# A minibinder against Flavobacterium PncC

The target was the nicotinamide-nucleotide amidohydrolase PncC from Flavobacterium: MPSEIVMKCSAALKRKKWNVSFAESVTAGRLASEFSMTKNSGAILRGGIVCYEAFVKEQLLHVPHEMIQKHSAESAEVTKLLAQQTAKLFNAKVTAAITGLSSPGGSETRQKPVGTIFFYIITPTEQIRHRELFHGTPEQIVMQAVDKTAQLIHDAIERL

The starting design was a minibinder of 64 residues: MTETIIEFNDPSEAEAEFERLVAKILKKIDDDDDDDDDDDKKYYGLSFRETKDGKYAVISIEKN

Modelled complex:
């Protein structure tokens, strides 16, 4: 069963007649999967892209190589570009992009430790960039990122 | 949990506040890194929100 916030977000999207698309790096398809299990999935889930490796970000989503070299693939700057390109590609009302570090062995630093997740949300009324440090196992970090994505979208709808 | 919201009409002022808070949060993470109690780990979240009508908000979240 999807979490309470994922179910609430899906219902809110249906109520607004908004659909959503996802660009998923660190969540690797889990975000779309959790939304697909809600009652309203057929009305609100447009689709998404798993953009896990830099090749996908560069070649399919047109993130400049220099941006990845300068900021790393797990960064607020790259996450914004992923959201912008995915919004263009899917033409959904809401787009969310997620990058970050769920486990060691990547681009982590003292300034960007394991558990650091970057979000970018585009809706018809606003854009949100968010970063947050989560704790736990890799799965726990990914699931917190899924729930935070749902929370950010849900709160954007509630502000209407 | 502590949530602080600051609103702006000027994007440059909003960006400056966001960057100030990023630096502040990163310093707190460095300071907390010396704690040996895993049960007291803190949560830090930071949002920059821009509305289509030209309003800006910077939101910080800290679990204490």
């Amino acid at each position: 069963m999807p979490s309470e916030i994922v179910m609430k977000c899906s219902a809110a999207l249906k109520r607004k007649k908004w659909n959503v698309s996802f660009a998923e790096s660190v969540t690797a398809g889990r975000l779309a999967s959790e939304f697909s299990m809600t009652k309203n999935s057929g009305a609100i889930l447009r689709g998404g892209i798993v953009c896990y490796e830099a090749f996908v970000k560069e070649q399919l989503l047109h993130v400049p190589h220099e941006m990845i070299q300068k900021h790393s693939a797990e960064s607020a700057e790259v996450t914004k570009l992923l959201a912008q390109q995915t919004a263009k590609l899917f033409n959904a009302k809401v787009t969310a992009a997620i990058t970050g570090l769920s486990s060691p062995g990547g681009s982590e630093t003292r300034q960007k430790p394991v558990g650091t997740i970057f979000f970018y949300i585009i809706t018809p009324t606003e854009q949100i960039r968010h970063r947050e440090l989560f704790h736990g196992t890799p799965e726990q970090i990914v699931m917190q990122a899924v729930d935070k994505t749902a929370q950010l979208i849900h709160d954007a709808i509630e502000r209407l | 949990m502590t949530e602080t919201i600051i609103e702006f009409n000027d994007p440059s002022e909003a960006e400056a506040e966001f960057e100030r808070l990023v630096a502040k949060i990163l310093k707190k993470i460095d300071d907390d890194d010396d704690d040996d109690d895993d049960d007291d780990k803190k949560y830090y979240g930071l949002s920059f929100r821009e509305t289509k009508d030209g309003k800006y908000a910077v939101i910080s979240i800290e679990k204490n």

The site centred on a target strand running from E126 to F134, with its flanking loop residues, a separate loop bearing R110, Q111 and P113, and nearby helical residues such as K148 and R159. The binder laid its second strand alongside the target strand, pairing the backbones of its Y44, L46, F48 and E50 with the target's L133, R131, R129 and Q127. Its first helix reached from target R129 to the R110 loop.

All structures and outcomes described here were computed, and none was measured in an experiment. Each variant was made from, and compared with, the best design so far, called the incumbent.

1. For the E15P variant, predicted binding to the target deteriorated sharply. E15, in the binder's first helix, had formed a salt bridge with target R129, whereas proline made no lasting contact. Binder E19 took over the bridge, but among other shifts binder I29 lost its contact with target L133. Proline lacks the amide hydrogen that a helix uses, so a disturbed helix may have cost more than the missing charge. The starting design remained the incumbent.

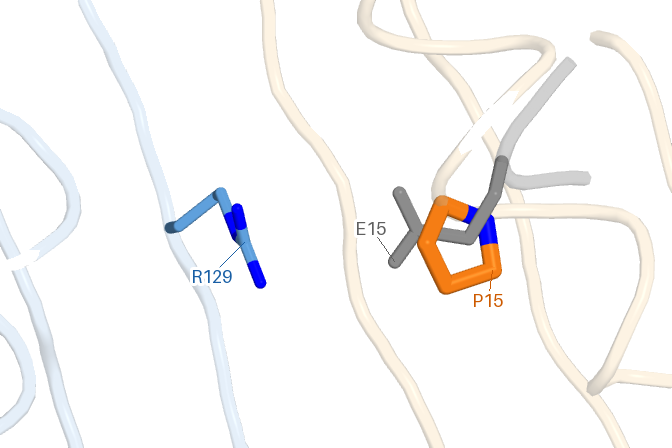
E15P beside target R129, with the old side chain in gray, the new one in orange and the target in blue. In every panel, a dashed line is a polar contact in that particular model; the text goes by what most predictions agree on, which may be fewer bonds.

2. With D30E swapped in, the design ended up a stronger binder in the prediction. The aspartate, farther along the same helix, had made a salt bridge with target R110. Glutamate instead lay against target R110 and Q111 and hydrogen-bonded to R110 through its backbone, while binder I29 gained contact with target P113. With the charge unchanged, the extra methylene apparently let the helix fit this loop more closely. The variant became the incumbent.

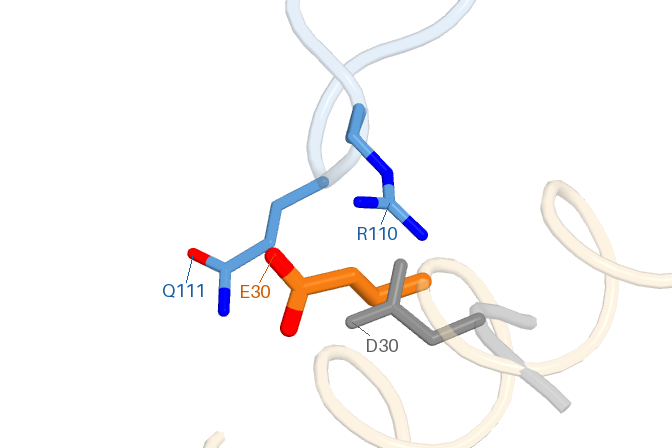
D30E with target R110 and Q111.

3. According to the prediction, K42L/R49Y made the binder much worse at holding the target. Leucine in the binder's loop kept the backbone hydrogen bond to target H135. Tyrosine in the second strand touched target E126, I128 and R159 as arginine had, without placing a positive charge near R159. The losses lay elsewhere: binder I29, E30 and Y43 no longer rested against target L133, R110 and F134, respectively. Neither edit could be blamed alone, and both were dropped.

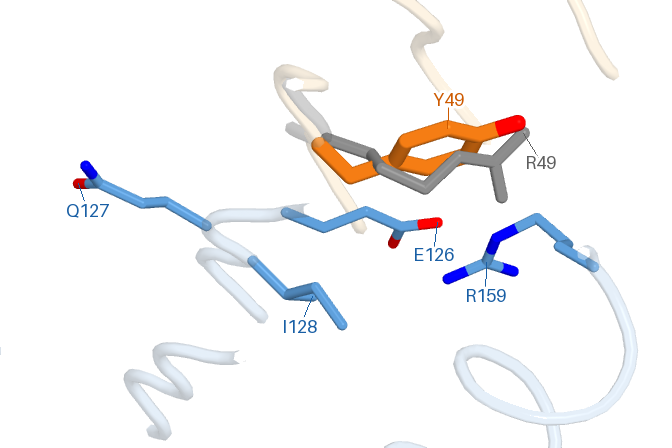
R49Y with target E126, Q127, I128 and R159.

4. K52V registered in the model as possibly neutral for affinity. The lysine, in the loop after the binder's second strand, had touched target P124 and T125 and hydrogen-bonded to the backbone of P124. Valine gave up P124 but preserved both the contact and the backbone pairing with T125, which suggested that the long, charged side chain added little. The incumbent stayed.

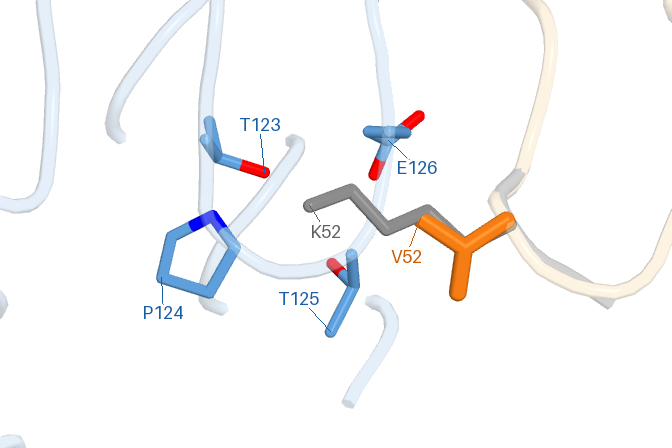
K52V beside target residues T123 to E126.

5. As a result of F18Y/R49I, predicted affinity was neither appreciably gained nor lost. Tyrosine in the binder's helix leaned on target R129 just as phenylalanine had. Isoleucine in the strand retained target E126 and I128 but no longer reached R159. Losing that contact may have been offset by relief from the repulsion between two arginines. Neither edit was kept.

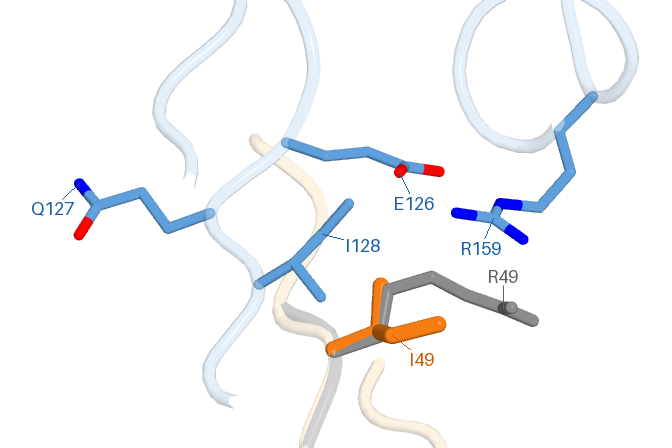
R49I with target E126, Q127, I128 and R159.

6. From what the model said, F18D/K52Y likely had little effect on binding. Aspartate at binder position 18 exchanged an aromatic contact with target R129 for a salt bridge. Tyrosine at 52 spread across target P124 to Q127 and hydrogen-bonded to the backbone of T123 in place of P124, while still pairing with T125. The broader contact brought no net benefit, although opposing effects of the two edits could not be excluded. The incumbent was unchanged.

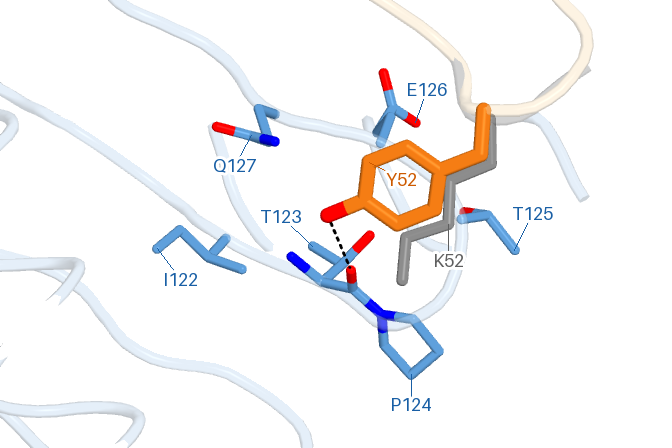
K52Y beside target residues I122 to Q127.

7. For the I29V variant, modelled binding deteriorated. From the binder's helix, isoleucine had spanned target Q111 and P113 in the loop and L133 in the strand. Valine, one carbon smaller, reached only P113, and the salt bridge from binder D34 to target R110 also disappeared. The larger hydrophobic side chain seemed necessary to fill the space between loop and strand, and I29 stayed.

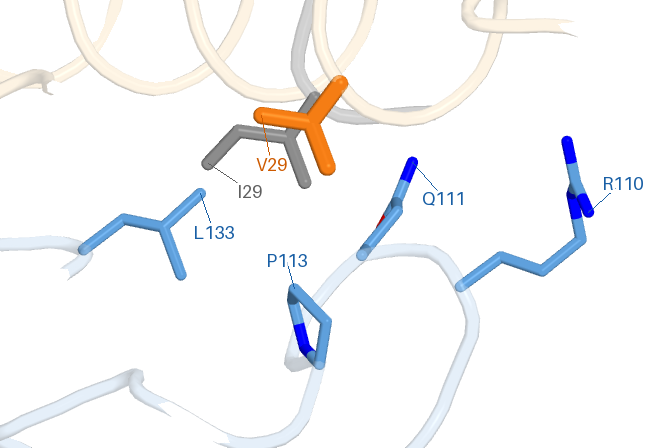
I29V with target R110, Q111, P113 and L133.

8. With E30T/F48E swapped in, the design ended up a far weaker predicted binder. Threonine in the helix still touched target R110 but lost the hydrogen bond to it and the contact with Q111. Glutamate in the strand kept the backbone pairing with target R129 and replaced the ring's contact with a salt bridge. Binder D34 lost its bridge to target R110, and binder R49 and K52 also shed contacts. The new charge pair evidently did not compensate, though the damage could not be apportioned between the edits. Both were discarded.

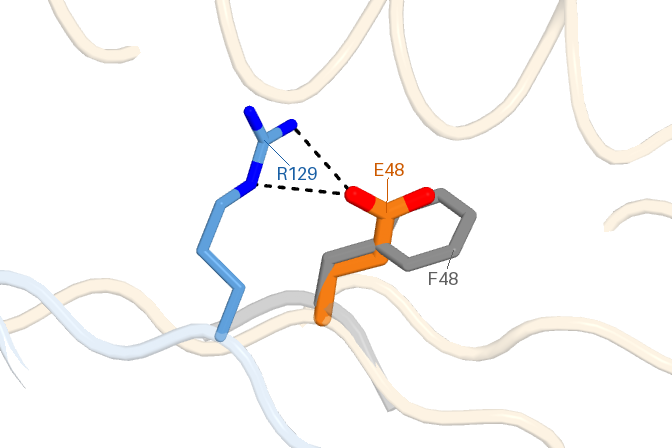
F48E with target R129.

9. According to the prediction, K42D/F48I left the binder much less able to hold the target. Aspartate in the binder's loop lost the backbone hydrogen bond to target H135 and found no stable partner. Isoleucine in the strand still paired with and touched target R129. In the helix, however, binder I29 parted from target P113, and E30 lost its hydrogen bond to target R110 and its contact with Q111. Either edit might have been responsible, and neither was carried forward.

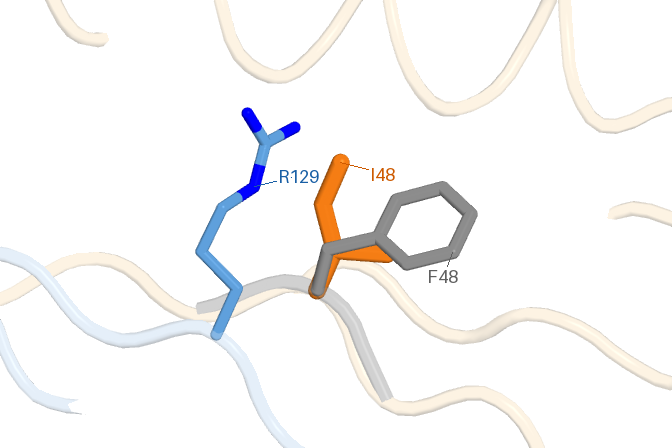
F48I with target R129.

10. F48L alone registered as a large predicted loss of affinity. Leucine preserved the backbone pairing and side-chain contact with target R129, so the local contacts did not explain the result. Binder I29 and E30 lost the same contacts with the target's R110 loop as in the preceding variant. A flat aromatic ring can stack against arginine as leucine, isoleucine and glutamate cannot, and it may also have helped to position the binder's helix. F48 was retained.

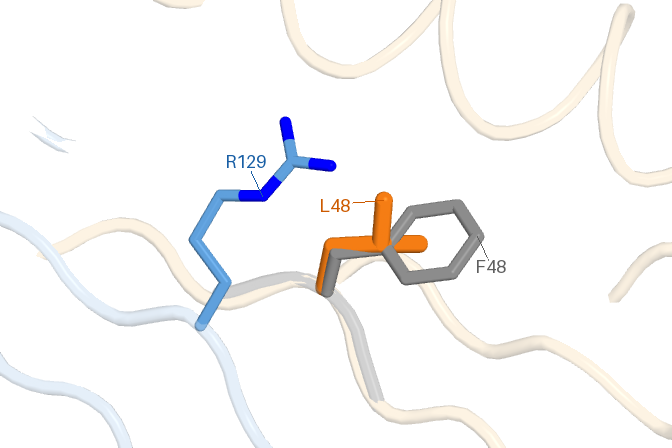
F48L with target R129.

11. As a result of V22E/Y43Q, predicted affinity toward the target was gained. Valine in the binder's helix had made no persistent contact, whereas glutamate formed a salt bridge with target R131. In the second strand, tyrosine had rested against target F134 and H135; glutamine kept F134, relinquished H135 and hydrogen-bonded to E132. Binder F18 meanwhile eased away from target R129. Each edit supplied a polar partner for a charged residue of the target strand, so either or both could have helped. This variant, which also carried D30E, became the incumbent.

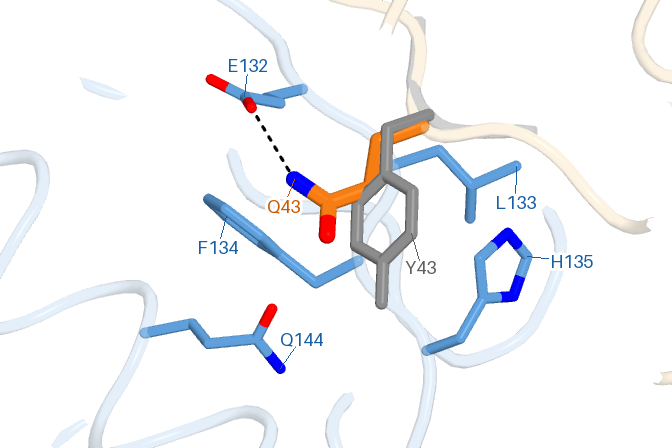
Y43Q with target E132, L133, F134, H135 and Q144.

12. From what the model said, S47R likely made little difference to binding. Serine in the binder's second strand had hydrogen-bonded to target H130. Arginine kept such a bond and also lay against target I128, H130 and L152, but it brought its positive charge near target K148, and binder R49 lost contact with I128. The gains and costs plausibly cancelled, and the edit was not adopted.

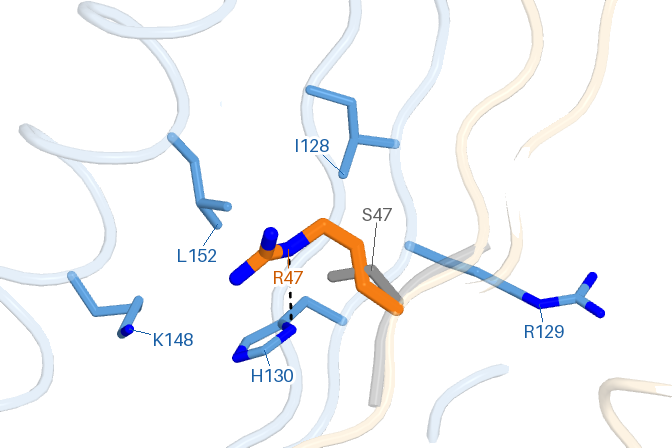
S47R with target I128, R129, H130, K148 and L152.

13. For the S47R/R49I variant, computed binding persisted essentially unchanged. Binder R47 again added contact with target I128, H130 and L152 while sitting close to K148. Binder I49 kept target E126 and I128 and no longer met R159. Removing the like-charge pairing at position 49 thus uncovered no hidden benefit of arginine at 47, and the incumbent stood.

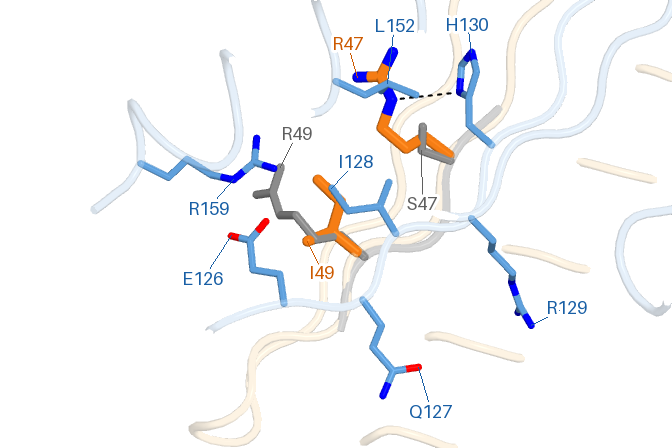
S47R/R49I with target residues E126 to H130, L152 and R159.

14. With F18Y/K52V swapped in, the design was expected to bind much like the incumbent. Binder F18 had by then only grazed target R129, and tyrosine restored a fuller contact. Valine at 52 again released target P124 while holding T125, and binder Q43 settled against target E132. These exchanges appeared to matter little overall, and neither edit was kept.

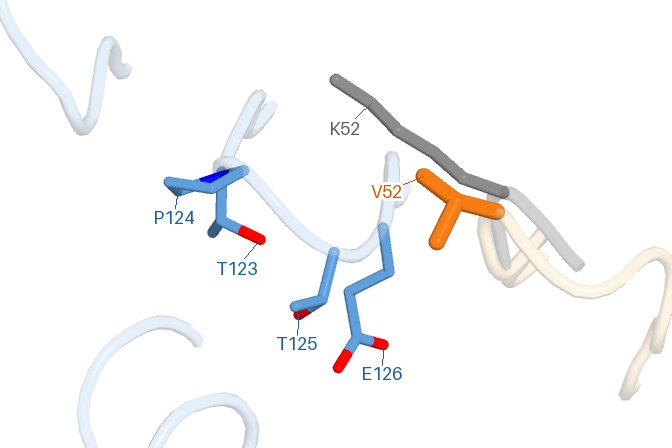
K52V with target T123, P124, T125 and E126.

15. According to the prediction, D33A made the binder no better or worse at holding the target. The aspartate, in the first helix, had formed a salt bridge with target R110, and alanine had no lasting contact there. Binder E30 and D34 also engaged that arginine, which may have made this bridge redundant. The incumbent kept D33.

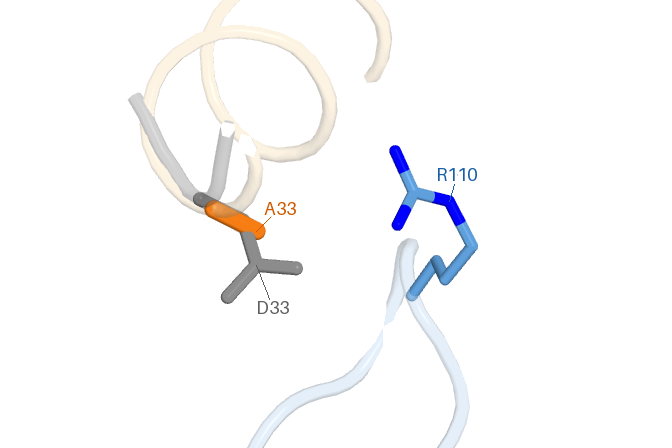
D33A with target R110.

16. R49I alone registered in the model as possibly neutral for affinity. Isoleucine once more covered target E126 and I128 without approaching R159, and binder F18 regained its contact with target R129. In agreement with the paired variants containing I49, this strand position did not seem to need a positive charge. The edit was not taken up.

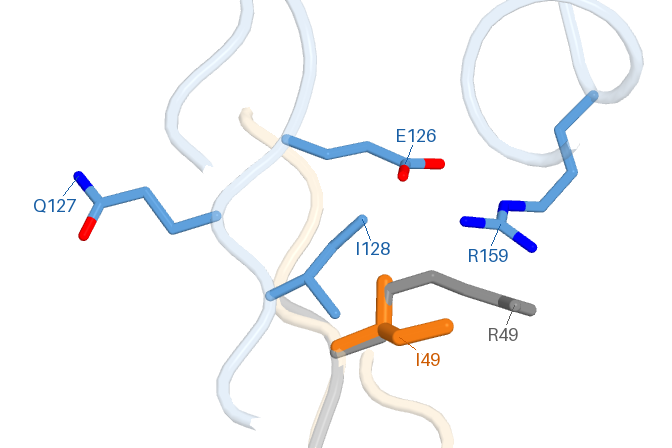
R49I beside target residues E126 to I128 and R159.

17. As a result of I61Q, computed affinity was neither noticeably gained nor lost. Isoleucine, in the binder's third strand, had only brushed target H130 and K148, whereas glutamine hydrogen-bonded to K148. A bond at the margin of an interface often does little more than replace bonds to water, which may have been the case here. The incumbent remained.

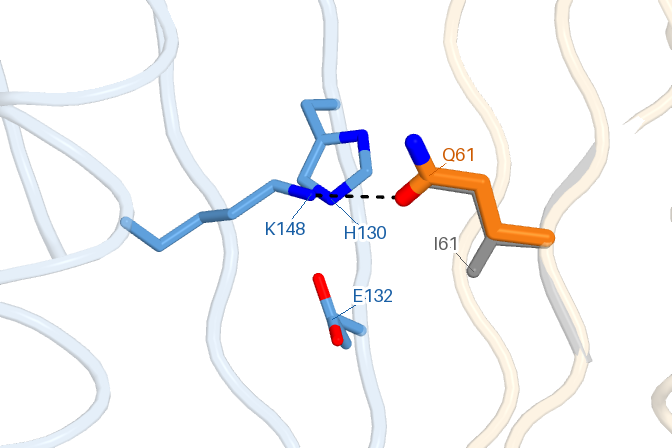
I61Q with target H130, E132 and K148.

18. From what the model said, K52V likely had no real effect on binding in this later incumbent. The binder's loop lost its hydrogen bond and contact with target P124 but stayed paired with the backbone of T125. That pairing had survived with lysine, valine and tyrosine alike, which probably accounted for the position's tolerance. K52 was left in place.

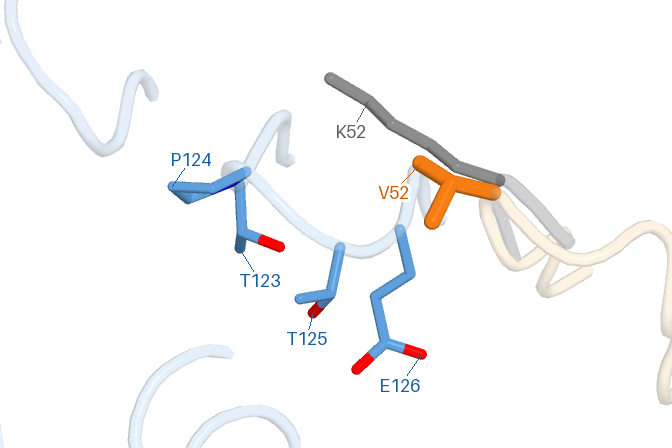
K52V next to target residues T123 to E126.

The best design overall carried V22E/D30E/Y43Q and was predicted to bind far better than the starting design, with a confidently modelled interface.

Its sequence was: MTETIIEFNDPSEAEAEFERLEAKILKKIEDDDDDDDDDDKKQYGLSFRETKDGKYAVISIEKN

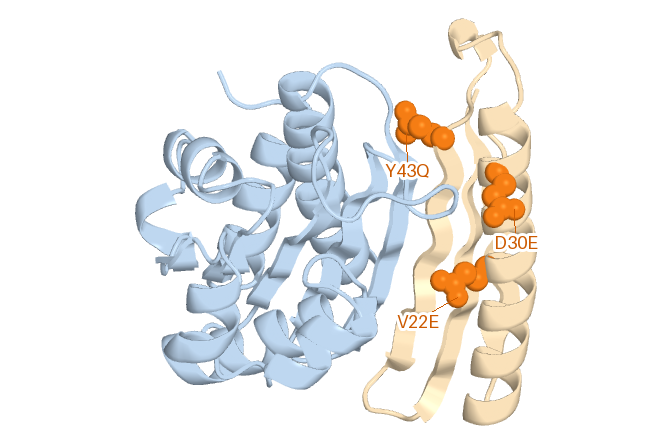
The whole final complex, with the target in pale blue, the binder in pale orange and the side chains that differ from the start as orange spheres.

For this target, the predictions favored a binder strand paired along the target backbone from Q127 to L133, together with a helix fitted closely to the R110 loop. The clearest side-chain preferences on the binder were an aromatic ring at 48 against target R129, a hydrophobic residue with the reach of isoleucine at 29 between target P113 and L133, and glutamate over aspartate at 30 against target R110 and Q111. Binder E22 and Q43 were favored as a pair, facing target R131 and E132. More generally, acidic residues along the helix complemented the target's arginines, although the bridge from D33 was dispensable.

Binder positions 18, 47, 52 and 61 tolerated the replacements tried, as 49 tolerated isoleucine, and added contacts there brought no predicted gain. The predictions disfavored proline at helical position 15, a shorter side chain at 29 and loss of the ring at 48. K42L, K42D, R49Y and E30T appeared only in paired edits that fared much worse, so they warranted caution, although their individual effects remained unknown.